Side-chain swaps in a minibinder against an Immunity protein 63 domain-containing protein

The starting design was an 82-residue helical minibinder that lay with its first and third helices against the target, an Immunity protein 63 domain-containing protein from Bacteroidota. All structures and binding effects described here were predicted by computation, and none was measured.

Target sequence: MSQDLLLRGDYDPIFEPYPIKVPDIQSGDTYYFSTESGLHYQVRFGKKRDNYLGNIINFSVLNEEFEDEYSETNRGEIFRIISTIIEIIRIYHEHHVHSDTYEFTGEFKETRDTQTASIRSRLYYRYAIRYLNEGWEPLLEGNKVIIRKLKS

Starting design: EEESEENEEDVILLKDIAEFLEEMAKENGEENDEKVRKVLKRIYVAIDFLKNNGFSGDERDEVVDYILDKIDFLEDYLRERR

Predicted structure:
Amino acid sequence: MSQDLLLRGDYDPIFEPYPIKVPDIQSGDTYYFSTESGLHYQVRFGKKRDNYLGNIINFSVLNEEFEDEYSETNRGEIFRIISTIIEIIRIYHEHHVHSDTYEFTGEFKETRDTQTASIRSRLYYRYAIRYLNEGWEPLLEGNKVIIRKLKS
Amino acid sequence: EEESEENEEDVILLKDIAEFLEEMAKENGEENDEKVRKVLKRIYVAIDFLKNNGFSGDERDEVVDYILDKIDFLEDYLRERR
């Protein structure tokens, strides 16, 4: 049985991921990284209620006191953030090889209309199309990105 | 009104991305490359088009996808020439 790698072997991100703090336990579900603009991200994997092989990924910004004073210095961080999130999912999958689904949105705020895809969700979807291994398919349903393992 | 605020946020993000790619081209010494200049101009014109028109539904999706297609192209083009 092929345990397909999540990413293609020729995956070569042009935008270097930020340093990732991985869980203390390899099977852990919580990851952290910080951006150049001072945002502290938490990325947490949770199991889907109706599919224990499925995962929901939650992105959170931990510094609630953080204001938009750094918005002018955020140029291009979206690409490094995407590369970092992709690397986190790859690492998680190495330790959870039977997972068959990863679902998330591109936003960490709940005020966005969930029926239409945001720019961030569209970017994640486009990157998934480019770099997912052949055994995986990306879907964009409203503002939700779904990465699903194909059955063989 | 809420859609207007989301549109402004999207335009700001797209412009930030375009400016980043332009800076990347300068760092590569490619700012005067004909393809780079043409594609960047198309991106900025389309962002202004999105900003200045009240697109919604499928029309908005077409303009946004056009912009993202050009961004994808430029990213790949600059990567291969770095």
């Amino acid at each position: 049985m092929s345990q397909d790698l999540l990413l293609r072997g020729d995956y070569d991100p042009i935008f270097e991921p930020y340093p990732i703090k991985v869980p203390d336990i390899q099977s852990g579900d919580t990851y952290y990284f910080s951006t150049e603009s001072g945002l502290h991200y938490q990325v947490r994997f949770g199991k889907k209620r109706d599919n224990y092989l499925g995962n929901i990924i939650n992105f959170s910004v931990l510094n609630e006191e953080f204001e938009d004073e750094y918005s002018e210095t955020n140029r291009g961080e979206i690409f490094r953030i995407i590369s970092t999130i992709i690397e986190i999912i790859r690492i998680y999958h190495e330790h959870h090889v039977h997972s068959d689904t990863y679902e998330f949105t591109g936003e960490f705020k709940e005020t966005r209309d969930t029926q239409t895809a945001s720019i961030r969700s569209r970017l994640y979807y486009r990157y998934a199309i480019r770099y997912l291994n052949e055994g995986w398919e990306p879907l964009l349903e409203g503002n939700k990105v779904i990465i699903r393992k194909l059955k063989s | 009104e809420e859609e207007s605020e989301e549109n402004e946020e999207d335009v700001i993000l797209l412009k930030d991305i375009a400016e980043f790619l332009e800076e990347m081209a300068k760092e590569n010494g490619e700012e005067n490359d004909e393809k780079v200049r043409k594609v960047l101009k198309r991106i900025y014109v389309a962002i202004d088009f999105l900003k200045n028109n009240g697109f919604s539904g499928d029309e908005r999706d077409e303009v946004v996808d056009y912009i993202l297609d050009k961004i994808d192209f430029l990213e790949d083009y600059l990567r291969e020439r770095r």

On binder helix 1, L13, L14, I17 and F20 covered a hydrophobic surface formed by target F15, I78, F79 and I119, while D10 paired with target R112. On helix 3, a row of aspartates met target R122, R126 and R130. Each variant was compared with the parent, meaning the best design up to that point. Swaps always refer to binder residues.

The first variant was E6->D + D65->N. E6 had rested against target R112, and D65 had formed salt bridges with target R122 and R126. The variant ranked higher and became the parent. D6 added a salt bridge to R112, and N65 hydrogen-bonded to R126. The shorter acid may have positioned its charge better, although the two swaps were not separated.

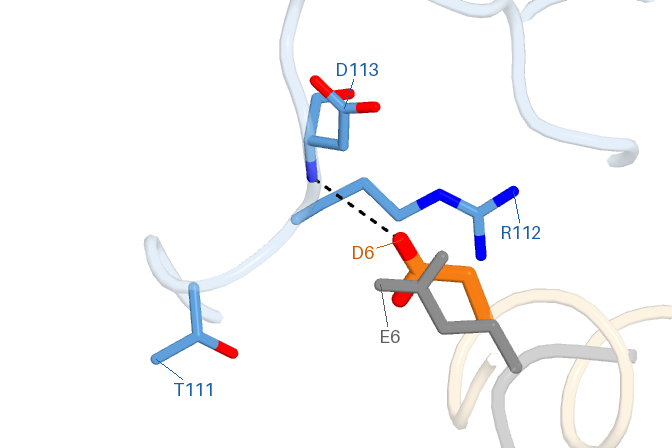
E6->D beside target T111, R112 and D113, with the old side chain gray, the new one orange and target residues blue. The close-ups each come from a single predicted structure, whose polar contacts are dashed; only those that persist from model to model count as bonds in the text.

In D10->V + R60->D, the original D10 had paired with target R112 and touched I119, while R60 had sat near the like charges of target R112 and R122. The pair was predicted to be severely damaging. Neither new residue held a contact, the binder shifted, and binder D6 and E9 also lost R112. Any relief of repulsion at position 60 was probably outweighed by removing an acid that anchored that arginine.

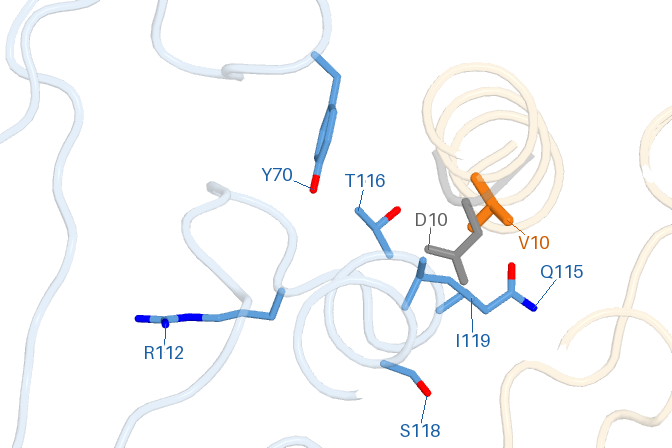
D10->V with target R112, S118 and I119.

L13->E + K35->V + V64->A altered a leucine lying against target I119 and R120, a lysine away from the interface, and a valine touching target R122. This variant underperformed in silico. E13 kept both neighbours and formed a salt bridge with R120, and A64 still reached R122. The new bridge may not have repaid the cost of putting a charge against I119, and alanine offered less surface.

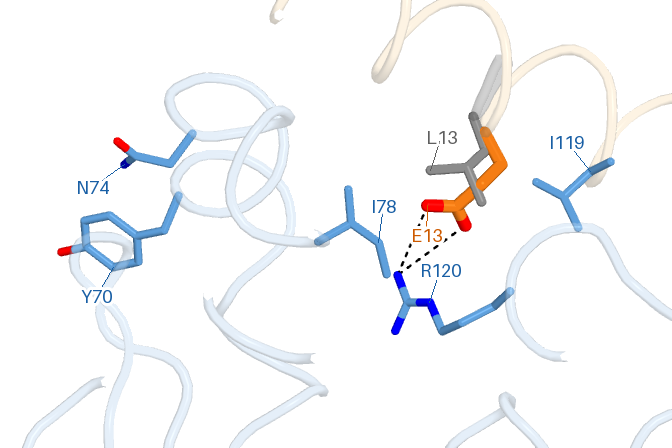
L13->E with target I78, I119 and R120.

D10->V + L68->W replaced the acid paired with target R112 and a leucine lying along target R122 and R126. It ranked far lower, and the binder could not be placed reliably. Tryptophan may have been too bulky, but the loss of D10 was an equally plausible cause.

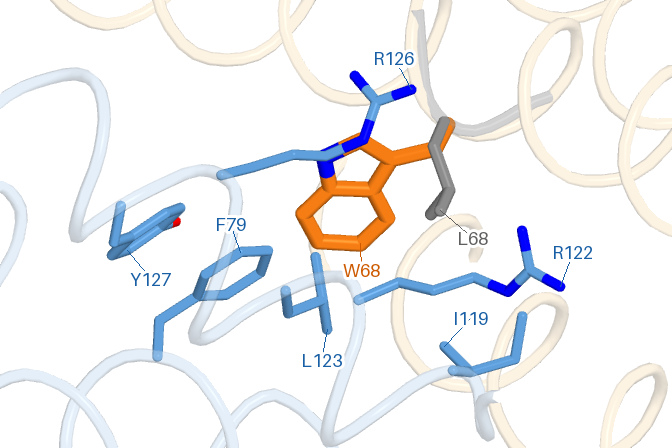
L68->W laid onto the parent's pose, with target R122, L123 and R126.

Before L14->Y + D61->E, the leucine had contacted target I119 and the aspartate had paired with target R122. The swaps were predicted to destabilize the complex strongly. No dependable binding geometry emerged, so it can only be inferred that the larger ring or the longer acid fitted poorly.

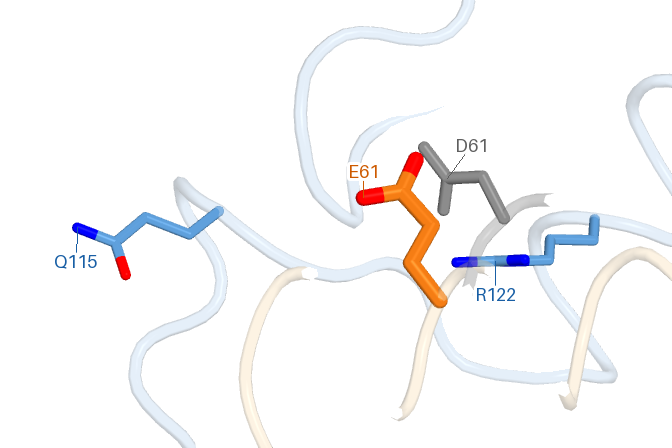
D61->E with target Q115 and R122.

L13->F + D69->E + R79->N changed the leucine on target I119 and R120, an acid bridging to target R126, and an arginine that touched target I14 near the like charge of R130. The combination was expected to hurt considerably. F13 extended its reach to target I78 and L123, and N79 stayed on I14, but E69 only grazed R126 and binder N65 lost its hydrogen bond there. A weaker hold on R126 was a likely cause.

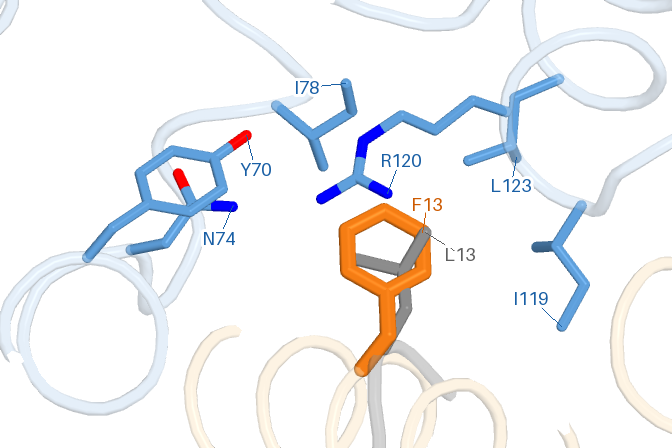
L13->F with target I78, I119, R120 and L123.

D10->V + R79->K removed the acid facing target R112 and shortened the basic residue beside target I14. It fell far below the parent in silico, with no trustworthy placement of the binder. Three variants had now lost D10 with different accompanying swaps and a similar result, which implicated that aspartate without isolating it.

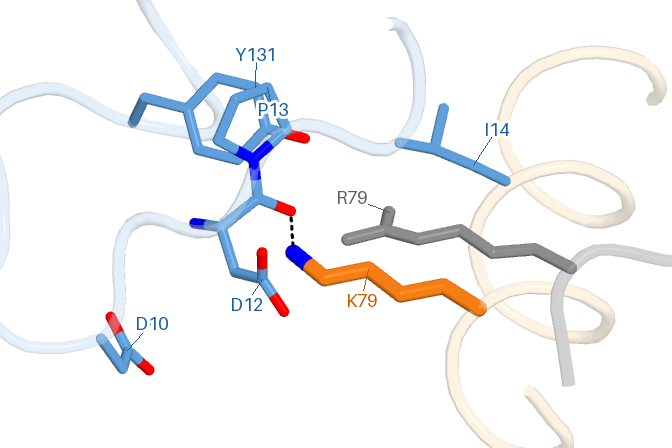
R79->K with target D12, P13, I14 and Y131.

D61->E + D69->Y changed the acids paired with target R122 and R126, respectively. The variant ranked much lower. E61 retained its salt bridge, whereas Y69 scarcely reached R126, and binder D6 and D10 lost their bridges to target R112. Both replacements of D69 had thus loosened its contact with R126, suggesting that aspartate had a suitable charge and length.

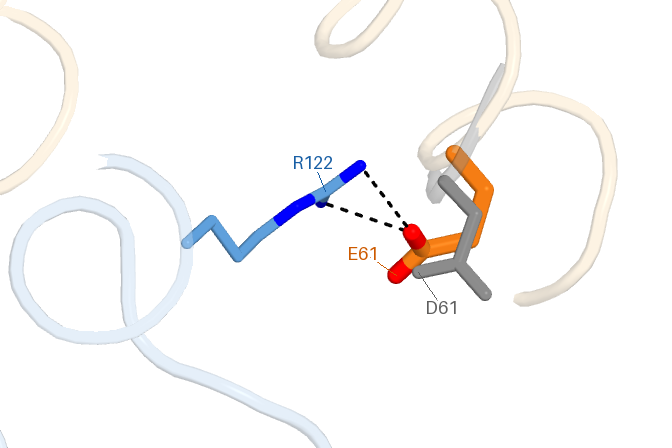
D61->E with target R122.

E34->P + V45->T + R79->H combined two helix 2 positions lacking steady target contacts with the arginine beside target I14 and R130. The set was predicted to be advantageous and was carried forward. H79 kept the contact with I14 without crowding a positive charge against R130, while P34 and T45 stayed off the interface. Reduced repulsion may have helped, but lysine and asparagine here had appeared in much poorer variants, and effects on the binder's own fold could not be excluded.

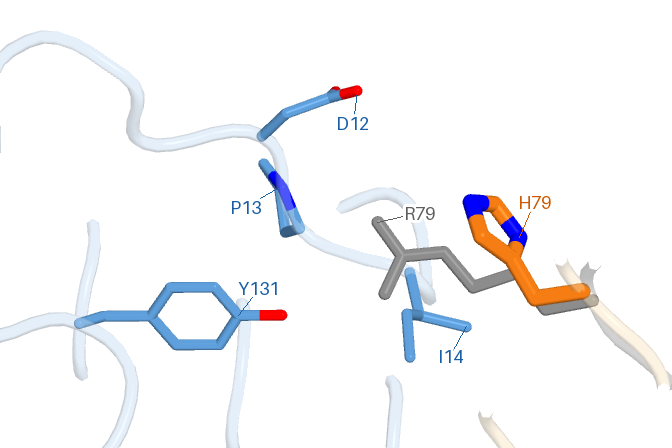
R79->H with target D12, P13, I14 and Y131.

In I17->V + D76->G, the isoleucine had spanned target I78 and F79, and the aspartate had bridged to target R130. The new variant underperformed by a wide margin. V17 reached only F79, and G76 made little contact with R130. Hydrophobic coverage and a charge pair were lost together, and glycine may also have weakened the helix.

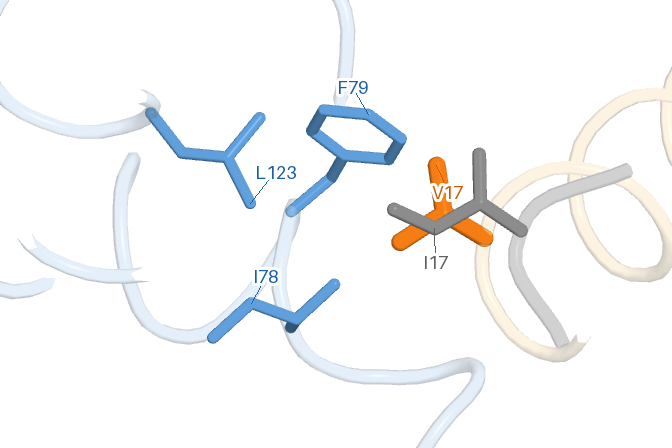
I17->V with target I78, F79 and L123.

L13->I + I17->E + E75->K changed residues lying against target I119 and R120, I78 and F79, and F15 and F79, respectively. It was predicted to be highly damaging. All three kept their neighbours, and I13 also touched target Y70. Persisting contacts need not be favourable, however, and burying a carboxylate against I78 and F79 was probably costly.

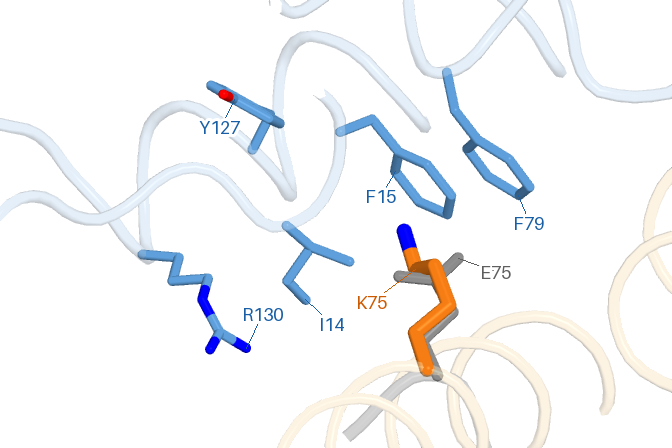
E75->K with target I14, F15, F79 and R130.

D16->L + N65->L replaced an aspartate then touching target N74 and the asparagine hydrogen-bonded to target R126. The swaps were expected to hurt substantially. L16 lay against target R75, while L65 merely brushed R122 and R126. Leucine cannot accept a side-chain hydrogen bond, which probably made it a poor partner for these arginines.

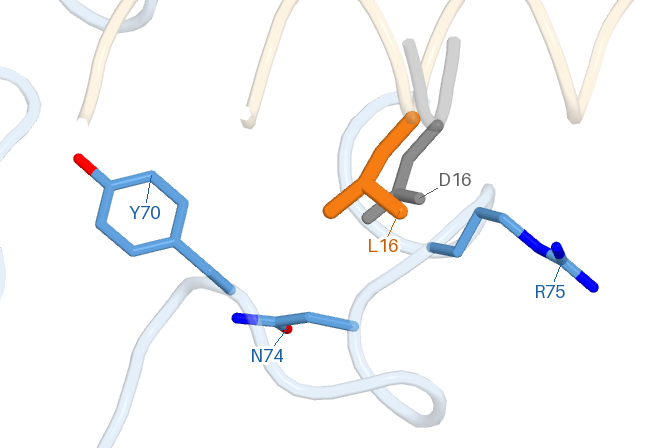
D16->L with target Y70, N74 and R75.

L13->F + I71->F revisited the leucine on target I119 and R120, together with an isoleucine that only skimmed target F79. The pair was predicted to be tolerated, and the parent was retained. F13 again added target I78 and L123, and F71 had no lasting contact. Position 13 therefore seemed to accept an aromatic ring, pointing to the accompanying swaps as the trouble in the earlier F13 variant.

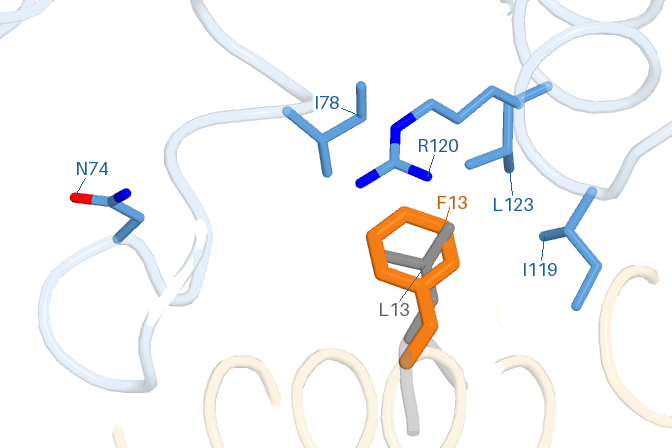
L13->F with target I78, I119, R120 and L123.

D72->E + E75->I changed an acid paired with target R126 and another lying against target F15 and F79. This variant outperformed the parent in silico and replaced it. E72 kept the salt bridge and also lay along R126, while I75 contacted target I14, F15 and F79. A nonpolar side chain plausibly suited that patch better than glutamate or lysine, though the longer acid at 72 may have shared the credit.

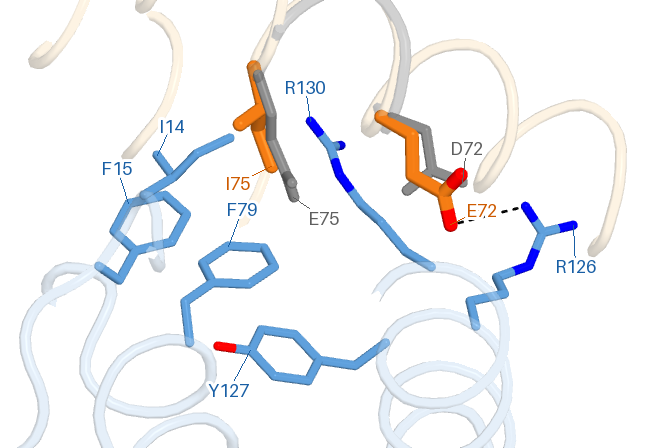
D72->E + E75->I with target I14, F15, F79 and R126.

I71->Y + I75->L altered the marginal contact with target F79 and the isoleucine on target I14, F15 and F79. It ranked far lower. Y71 did not engage the target, and L75 lost I14. The branching of isoleucine may matter at 75, but so small a contact change did not fully explain the drop.

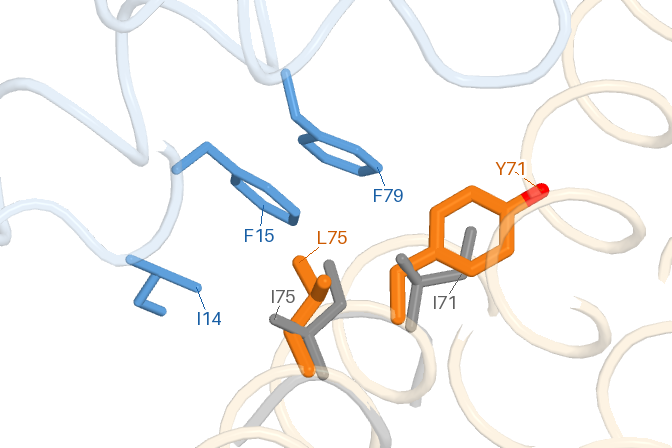
I71->Y + I75->L with target I14, F15 and F79.

L14->A + I71->N replaced the leucine on target I119 and the isoleucine at the edge of target F79. The swaps were predicted to destabilize the complex severely, leaving the binder's position uncertain. Both a larger and a smaller residue at 14 had now accompanied this result, consistent with a close fit for leucine. The polar N71 could also have disturbed the binder's own packing.

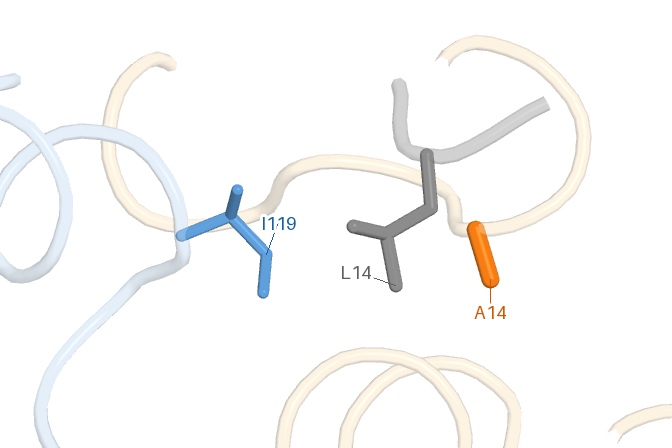
L14->A laid onto the parent's pose, with target I119.

D6->A + D16->N removed an acid bridging to target R112 and another that by then had no steady contact. The variant ranked about level with the parent and was not kept. A6 still touched R112, and N16 touched target R75. The salt bridge from position 6 appeared dispensable, perhaps because binder E9 and D10 also served R112.

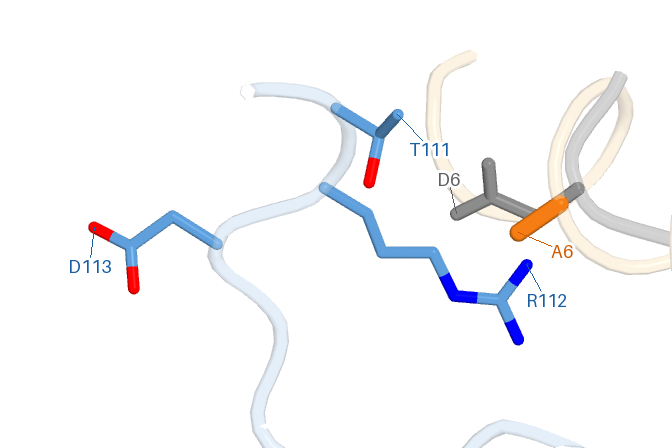
D6->A with target T111, R112 and D113.

L13->I + I17->E + L68->D changed the residues against target I119 and R120, I78 and F79, and R122 and R126, respectively. It was predicted to be very damaging and gave no credible arrangement of the complex. The first two swaps had already fared badly together, so the aspartate at 68 could not be judged separately.

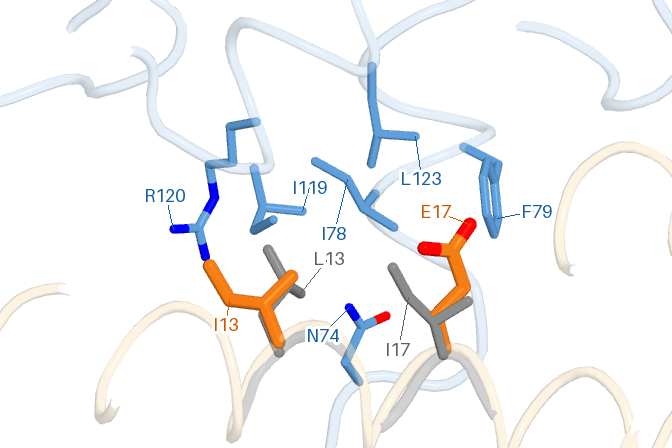
L13->I + I17->E laid onto the parent's pose, with target I78, F79, I119 and R120.

The best design overall carried E6->D + E34->P + V45->T + D65->N + D72->E + E75->I + R79->H. It ranked far higher than the starting design, and its interface was predicted with confidence.

Final design: EEESEDNEEDVILLKDIAEFLEEMAKENGEENDPKVRKVLKRIYTAIDFLKNNGFSGDERDEVVNYILDKIEFLIDYLHERR

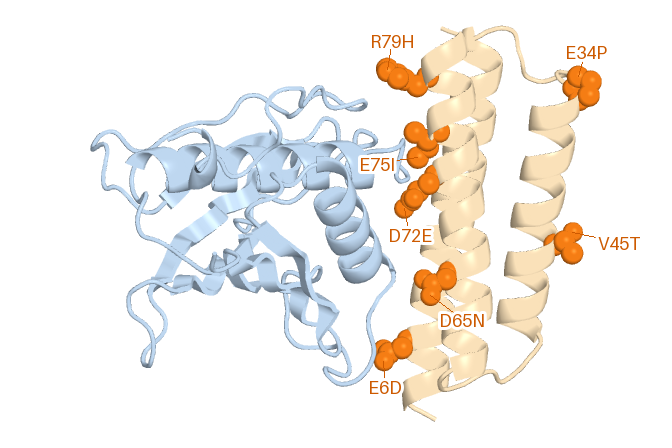
The whole final complex, with the target pale blue, the binder pale orange and side chains that differ from the start as orange spheres.

Although every swap was tested in combination, the predictions favored a closely fitted hydrophobic centre bordered by partners for the target's arginines. The centre comprised binder L13 (or phenylalanine) and L14 on target I119, I17 on target I78 and F79, and F20 and I75 on target F15 and F79, with L68 along target R122 and R126. At the border, the favored pairings were binder D10 with R112, D61 with R122, D69, E72 and the hydrogen-bonding N65 with R126, and D76 with R130. Histidine was preferred at binder position 79, near R130, while positions 6 and 16 appeared more permissive. The predictions argued against removing the acids at 10, 69 or 76, placing charges at 13, 17 or 75, and changing the size or shape of L14, I17 or I75.